The target is a WYL domain-containing protein from Alphaproteobacteria.

Target sequence: MTFYTIKEAIRAGCRLKLSLPDSERIVEPHVLGRDRRGKTLLRAYQVSGPADDGAPWKVFDVDRIEHAVENGGRFDHPRPGYRPNDRSMTGGIIERL

Starting binder sequence: DAEYWRQFLRSPLGAQYPRKLARLRRLMEQARRAGDERRYERASRDFERVQRMMAGILRLAAQ

Predicted starting complex, target first:
């Protein structure tokens, strides 16, 4: 469910509300892929929510996302710093902007 | 910043968008010839999203 919701949000250019155990955040999903061990990762630009390390670019372990829902409308451009060939996703890119 | 997006459009990263549009246009035509409505609609949806992204980048570059 969460995986498919994220994949379709990238295809549509839609913002997502992500619920993690201790936080909620609104993000613009940019790249969905896998690392070398097959862990599913989401590279996203955070537009609201906790500023854990102060950087708006976040990488999420999709398995730790409890819920994802389209929220906050569409976005019509990638954010500065977008890297379509995300170097963390050595296991392959599943979807990107 | 408009200059950032102008440089993005001139770079290989920006060049991906015209290539994506050309490929999707070809997929739509192939689907139309084959009468494959599902494939056509999927490619059309992707085309519209990529077109929106290019339009957004162009607006930012023009400011």
């Amino acid at each position: 469910m969460t995986f498919y919701t994220i994949k379709e949000a990238i295809r549509a250019g839609c913002r997502l509300k992500l619920s993690l155990p201790d936080s909620e955040r609104i993000v613009e999903p940019h790249v969905l892929g896998r690392d070398r061990r097959g862990k599913t990762l989401l590279r996203a630009y955070q537009v609201s929510g906790p500023a854990d390390d102060g950087a708006p670019w976040k990488v999420f372990d999709v398995d730790r996302i409890e819920h994802a829902v389209e929220n906050g409308g569409r976005f019509d451009h990638p954010r500065p710093g977008y890297r379509p060939n995300d170097r963390s996703m050595t296991g392959g890119i599943i979807e990107r902007l | 910043d408009a200059e950032y997006w102008r440089q993005f459009l001139r770079s290989p990263l920006g060049a991906q968008y015209p290539r994506k549009l050309a490929r999707l246009r070809r997929l739509m035509e192939q689907a139309r010839r084959a009468g494959d409505e599902r494939r056509y609609e999927r490619a059309s949806r992707d085309f519209e999203r990529v077109q929106r992204m290019m339009a957004g980048i162009l607006r930012l570059a023009a400011q």

All structures and binding effects described here come from computation, not measurement.

What happens to binding when the binder carries W5E/K20W/R49Y? In the starting binder, which is the first template, Trp5 lies against the target's Pro78, Arg79 and Pro80, and Lys20 hydrogen-bonds to the backbone of target Leu97. Arg49 touches target Arg11, Ala12 and Leu97 and bonds to the Arg11 backbone.

Binding probably deteriorates sharply, and no reliable pose emerges. Glutamate is a poor substitute for an aromatic ring against prolines, though any of the three substitutions could be responsible.

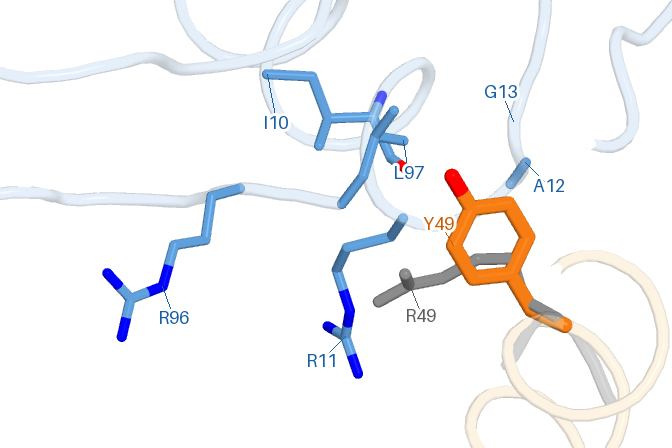
R49Y laid onto the template's pose near target Arg11, Ala12 and Leu97, with the old side chain gray, the new one orange and target residues blue. Here and below, any dashes link polar atoms that lie close in one sampled model; a bond that most other predictions lack is treated as absent in the text.

Is Y17I, which replaces a helix 2 tyrosine that only grazes target Pro78, Tyr82 and Leu97, expected to enhance or reduce affinity?

It is expected to reduce it, and the binder's placement becomes uncertain. The shorter, branched isoleucine may fail to reach a patch that the ring only just touches.

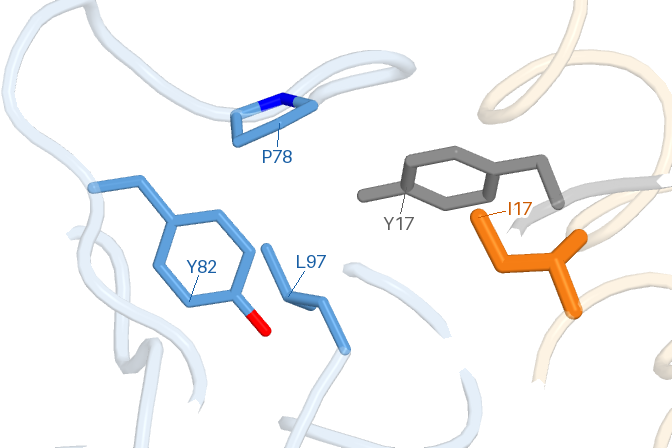
Y17I beside target Pro78, Tyr82 and Leu97.

In which direction does Y4H/K20E/L60F push binding? The binder's Tyr4 rests on target Pro80 and hydrogen-bonds to the Gly81 backbone, Lys20 bonds to target Leu97, and Leu60 leans on target His77.

Steeply downward, by prediction, with no dependable pose. Glutamate cannot donate the hydrogen bond that Lys20 does, and histidine has a shorter reach than tyrosine, so several losses may be adding up.

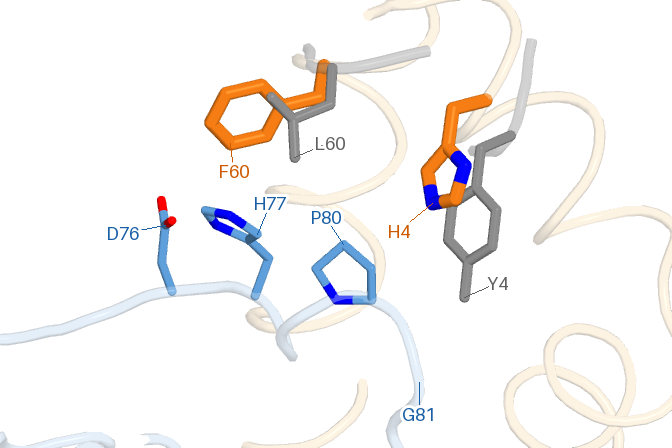
Y4H and L60F with target Asp76, His77, Pro80 and Gly81.

Is binding diminished in the W5Y/M53I/I57L variant? All three original residues meet one target loop: Trp5 at Pro78 through Pro80, Met53 at Phe75 through His77, and Ile57 at Pro78.

Yes, it is predicted to be diminished, and the complex cannot be modelled with confidence. These substitutions are chemically conservative, which suggests that the loop is sensitive to shape as well as hydrophobicity.

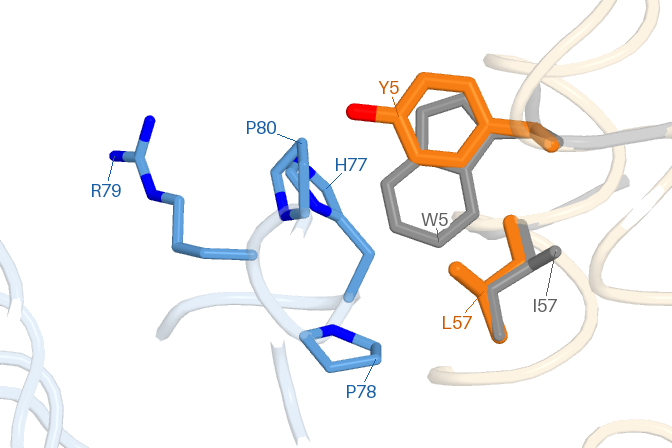
W5Y and I57L laid onto the template's pose along target His77 through Pro80.

What happens to binding with K20M/D46Q/M53R? The binder's Lys20 bonds to the target's Leu97 backbone, Asp46 forms a salt bridge with target Arg11, and Met53 nestles against target Phe75 through His77.

Binding probably deteriorates, and the pose is unresolved. The design gives up a hydrogen-bond donor and a charge partner while putting a charge at a packing position; their separate costs are unknown.

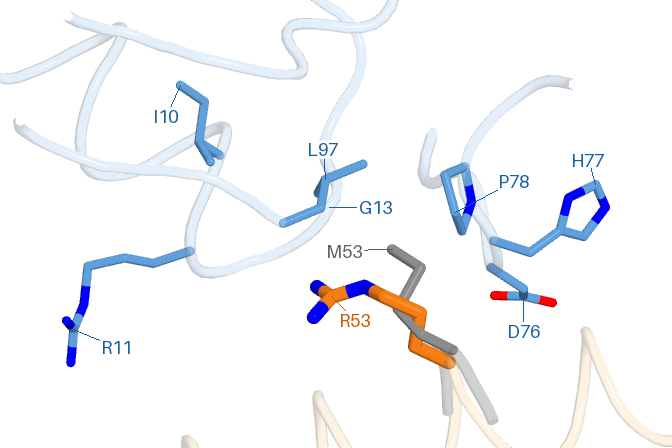
M53R near target Asp76, His77, Pro78 and Leu97.

Is R49M expected to be affinity-enhancing or affinity-reducing? The binder's Arg49, on helix 3, bonds to the backbone of target Arg11 and touches Arg11, Ala12 and Leu97.

It is expected to be strongly enhancing, and this design becomes the template. Met49 loses the hydrogen bond but still packs against target Arg11 and Ala12. The binder's Arg52 gains bonds to the backbones of target Gly13 and Phe75, and its Arg42 pairs with target Glu8. A slim, neutral chain probably preserves packing without crowding positive charge against target Arg11, letting the helix settle better.

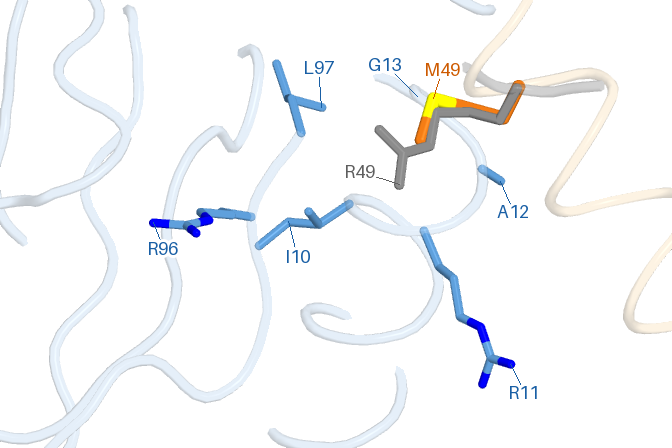
R49M beside target Arg11, Ala12 and Leu97.

In which direction does M53L/R59Q push binding? In the new template, Met53 packs against target Phe75, Asp76 and His77, while Arg59 only brushes target Asp76.

Downward, in the prediction. Leu53 keeps target Asp76 and His77 and meets Leu97, but loses Phe75; Gln59 makes no lasting contact. Since Arg59 contributes little contact, the branched leucine's fit is the likelier problem.

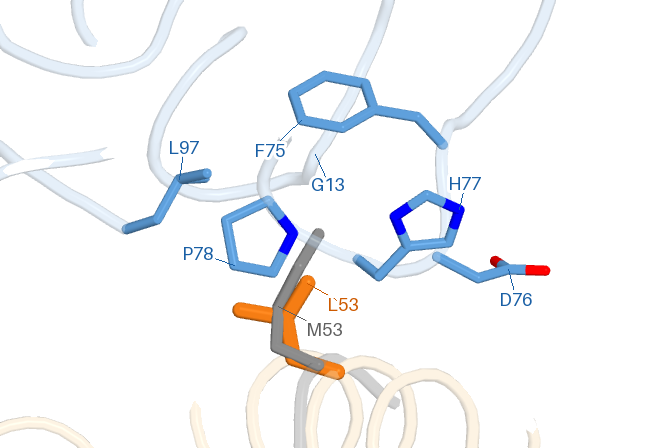
M53L among target Phe75, Asp76, His77 and Leu97.

Is binding diminished by R59H alone, which removes the binder arginine that skims target Asp76?

No, it is predicted to be essentially undiminished, and the template stays. His59 has no persistent target contact, so the arginine seems dispensable here. That adds to the suspicion of M53L in the previous design.

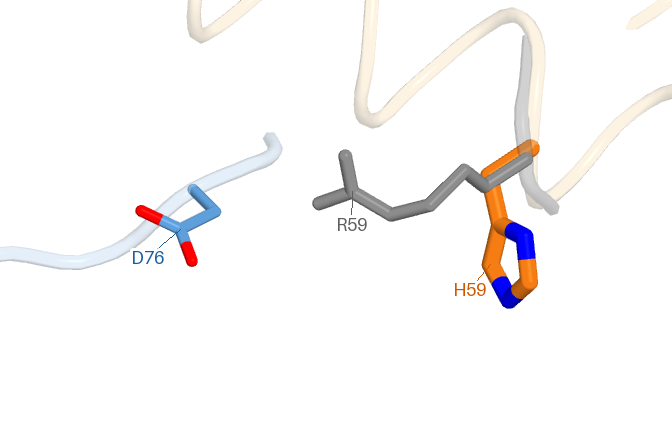
R59H near target Asp76.

What happens when the binder carries Y4G/F8Y/L13M? Its Tyr4 engages target Pro80 and the Gly81 backbone, Phe8 has no stable target contact, and Leu13 touches target Pro84.

Binding probably deteriorates. Tyr8 and Met13 both touch target Pro84, but Gly4 loses hold of the target. The added contact apparently cannot make up for the missing ring and hydrogen bond, and glycine may also loosen helix 1.

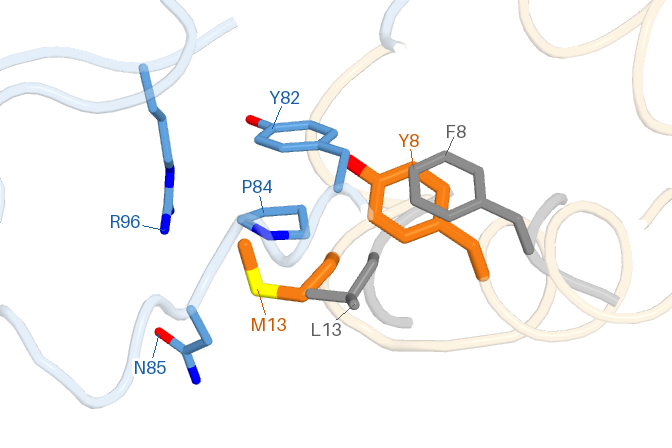
L13M and F8Y near target Tyr82, Pro84 and Asn85.

Is D1N/R59P expected to enhance or reduce affinity? The binder's Asp1 and Arg59 make only glancing contact with target Pro80 and Asp76, respectively.

It is expected to reduce it greatly, with no trustworthy pose. Those faint contacts hardly explain the loss. Position 59 accepts histidine, but proline lacks the backbone NH that a helix needs and may distort helix 3; a contribution from D1N cannot be excluded.

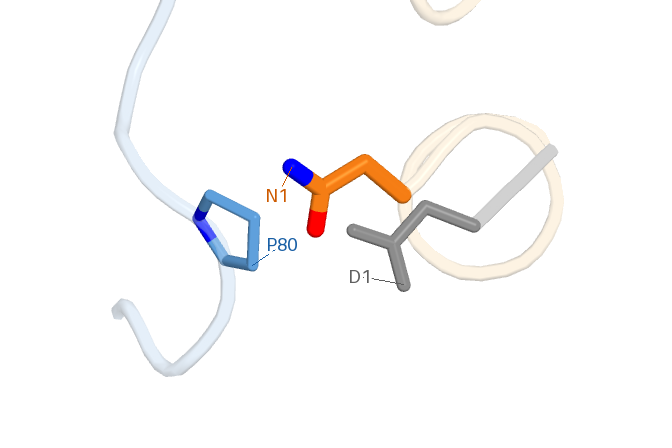
D1N laid onto the template's pose beside target Pro80.

In which direction does K20R/I57V push binding? The binder's Lys20 hydrogen-bonds to the backbone of Leu97, the target's last residue, and Ile57 sits on target Pro78.

Upward, according to the prediction, and both substitutions enter the template. Arg20 and Val57 keep those contacts, and the binder's Leu13 now also reaches target Tyr82. Arginine offers more hydrogen-bonding geometries, and the smaller valine may allow a closer approach, but neither is tested alone.

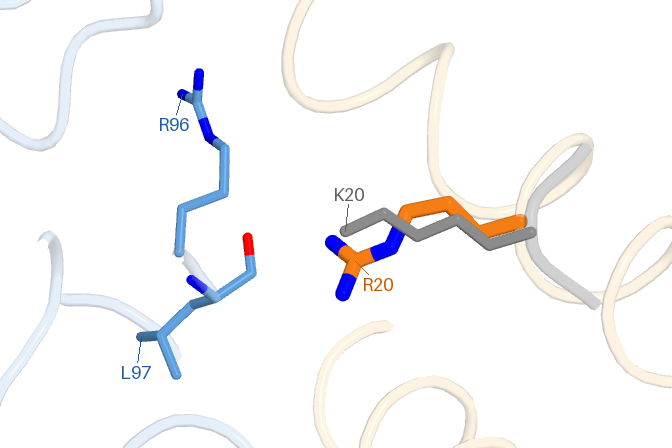
K20R beside target Arg96 and Leu97.

Is binding diminished in the M53L/V57L variant? The template's Met53 spans target Phe75, Asp76, His77 and Leu97, and Val57 touches target Pro78.

Yes, the predicted loss is large. Leu57 still meets target Pro78, but Leu53 retains only His77 and Leu97. The binder's Phe8 shifts from target Tyr82 to Pro84, Leu13 leaves Tyr82, and Arg52 loses its bond to target Gly13. The two leucines seem to seat helix 3 less well against the loop.

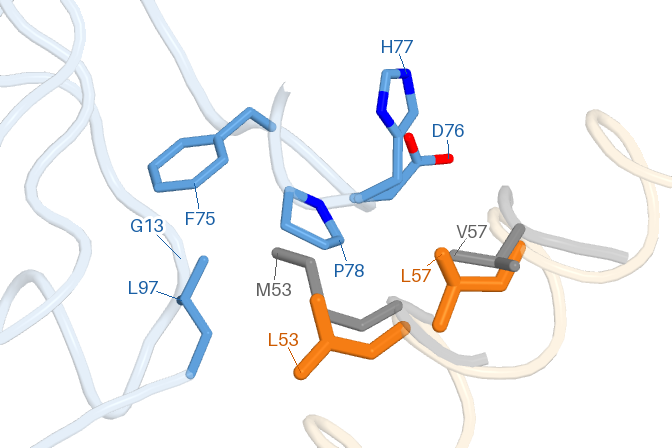
M53L and V57L against target Phe75 through Pro78 and Leu97.

What happens to binding with Q30E, at a helix 2 glutamine that has no regular contact with the target?

Binding probably stays level, and the template is kept. Glu30 also stays clear of the target, which likely explains the indifference, although the binder's Tyr17 loses a hydrogen bond to the target's Leu97 backbone.

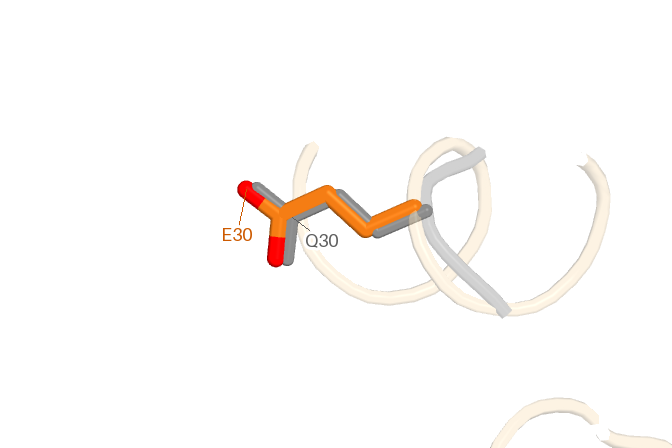
Q30E, with no target residue close enough to be drawn.

Is Q16L/Y17W/R38E expected to be affinity-enhancing or affinity-reducing? The binder's Gln16 grazes target Leu97, Tyr17 packs against Leu97 and bonds to its backbone, and Arg38 has no sustained target contact.

It is expected to be enhancing, and all three substitutions join the template. Leu16 rests on target Pro84, while Trp17 covers target Pro78, Tyr82 and Leu97 and keeps the backbone bond. The binder's Met49 gains target Leu97, Phe8 moves from target Tyr82 to Pro84, and Leu13 leaves Tyr82. Glu38 makes no steady contact. A broad indole plausibly fills the patch that isoleucine seemed too short for, though the credit cannot be divided.

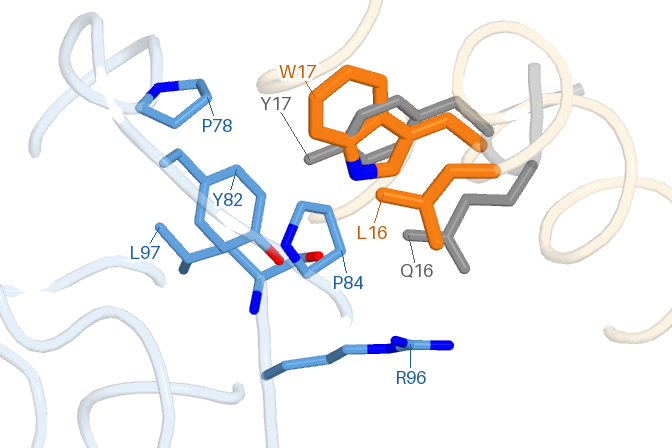
Y17W and Q16L with target Pro78, Tyr82, Pro84 and Leu97.

In which direction does F8I/D46S/R59Q push binding? The template's Phe8 lies on target Pro84, Asp46 pairs with target Arg11, and Arg59 is just within reach of target Asp76.

Far downward, as modelled. Ile8 and Gln59 lose contact, and Ser46 scarcely reaches target Arg11. The binder's Tyr4 and Trp17 also give up interactions with target Tyr82. Losing the salt bridge and the aromatic ring probably outweighs the gains, which include a bridge from binder Arg45 to target Glu8.

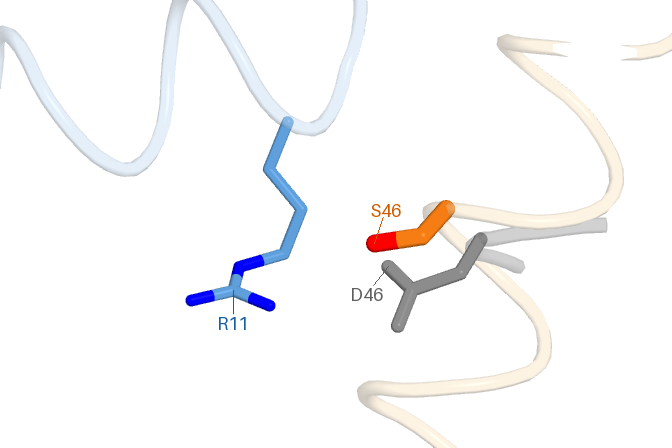
D46S beside target Arg11.

Is binding diminished by L13F/L60A, where the binder's Leu13 touches target Pro84 and Leu60 touches target His77?

No, predicted binding is about the same, so the template stands. Phe13 reaches target Pro84 and Asn85, and the binder's Phe8 regains target Tyr82. However, Ala60 falls short of the target, and Trp17's hydrogen bond and Met49's packing at target Leu97 disappear. Gains and losses may cancel, or both positions may simply be tolerant.

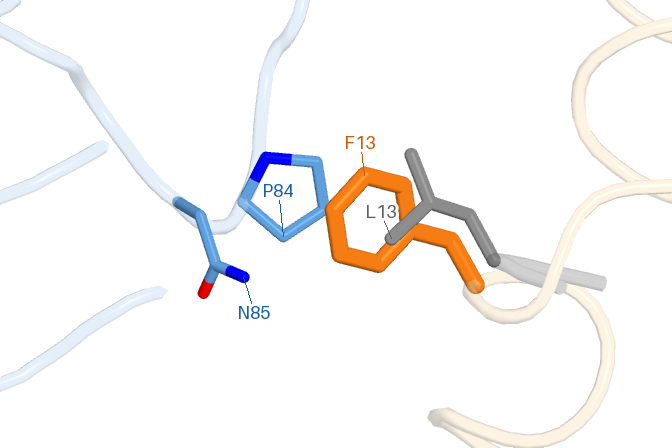
L13F beside target Pro84 and Asn85.

What happens when the binder carries Y4W/L60Y? Its Tyr4 now packs against target Pro80 and Gly81 and bonds to the backbones of Gly81 and Tyr82, while Leu60 meets target His77.

Binding probably deteriorates severely. Trp4 touches target Arg79 through Tyr82 but makes neither hydrogen bond. Tyr60 keeps target His77 and Arg59 pairs with target Asp76, yet the binder's Trp5, Leu16 and Trp17 lose target Arg79, Pro84 and Tyr82, respectively. A larger ring at position 4 seems a poor trade for a well-placed hydroxyl, though L60Y may share the blame.

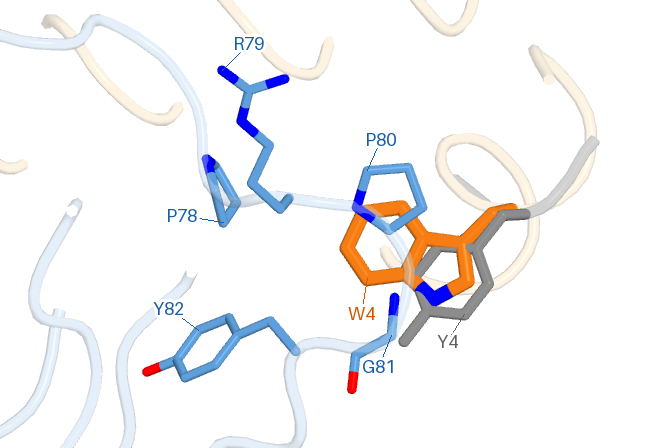
Y4W along target Pro78 through Tyr82.

Is Y4T/R52A expected to enhance or reduce affinity? The binder's Tyr4 grips target Pro80 through Tyr82. Arg52 bonds to the backbones of target Ala12, Gly13 and Phe75, forms a salt bridge with Asp76, and lies against the like-charged Arg74.

It is expected to reduce it drastically, leaving no credible pose. Threonine is probably too short to place its hydroxyl where tyrosine does, and alanine can supply none of arginine's side-chain bonds. Either loss might be enough.

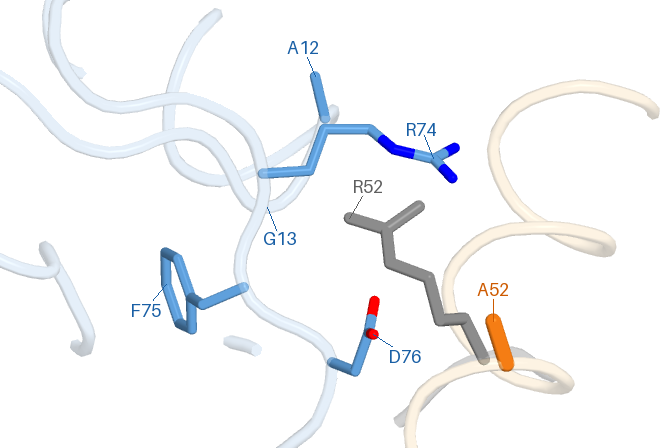
R52A laid onto the template's pose near target Ala12, Gly13, Arg74, Phe75 and Asp76.

In which direction does D1W/D46Q push binding? The template's Asp1 rests against target Pro80, and Asp46 holds its salt bridge to target Arg11.

Sharply downward, by prediction, and the binder cannot be placed reliably. Neutral glutamine cannot form the salt bridge, a loss shared by every design that alters Asp46, though the bulky Trp1 may also interfere.

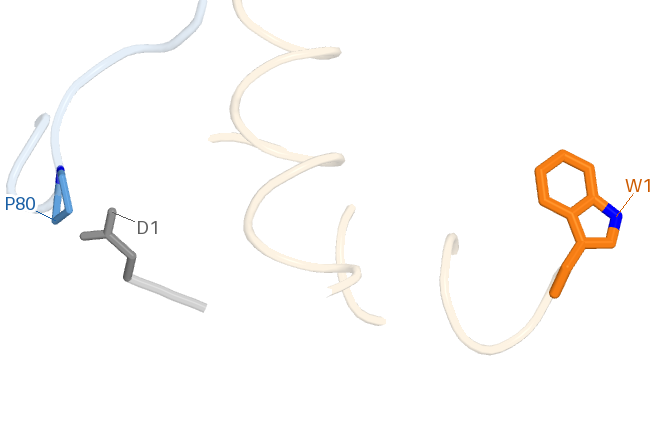
D1W laid onto the template's pose beside target Pro80.

The best design overall carries Q16L/Y17W/K20R/R38E/R49M/I57V. It is predicted to bind far better than the starting binder, with a confidently modelled interface.

Final binder sequence: DAEYWRQFLRSPLGALWPRRLARLRRLMEQARRAGDEERYERASRDFEMVQRMMAGVLRLAAQ

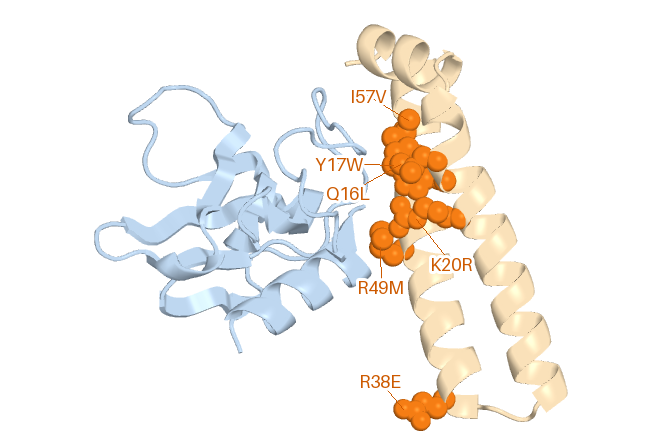
The whole final complex, with the target pale blue, the binder pale orange and side chains that differ from the start as orange spheres.

So what does this target want from a binder? The predictions favor aromatic and hydrophobic cover for its proline-rich loop, from Pro78 to Pro84, and for its terminal Leu97. On the binder, that means Tyr4 with its backbone hydrogen bonds, Trp5 and Trp17 as broad rings, and Phe8, Leu13 and Leu16 around target Pro84. Arg20 provides a donor for the target's Leu97 backbone.

On helix 3, they favor flexible methionines at 49 and 53 and a compact valine at 57, with Asp46 opposite target Arg11 and Arg52 tying together target backbone groups and Asp76. R49M is the only gain traced to a single substitution; most other preferences are inferred from combinations.

The predictions argue against arginine at binder position 49, isoleucine at 17, branched residues at 53 and proline within helix 3, and against replacing Tyr4, Asp46 or Arg52. Positions 30 and 59, and perhaps 13 and 60, appear to leave more room for variation.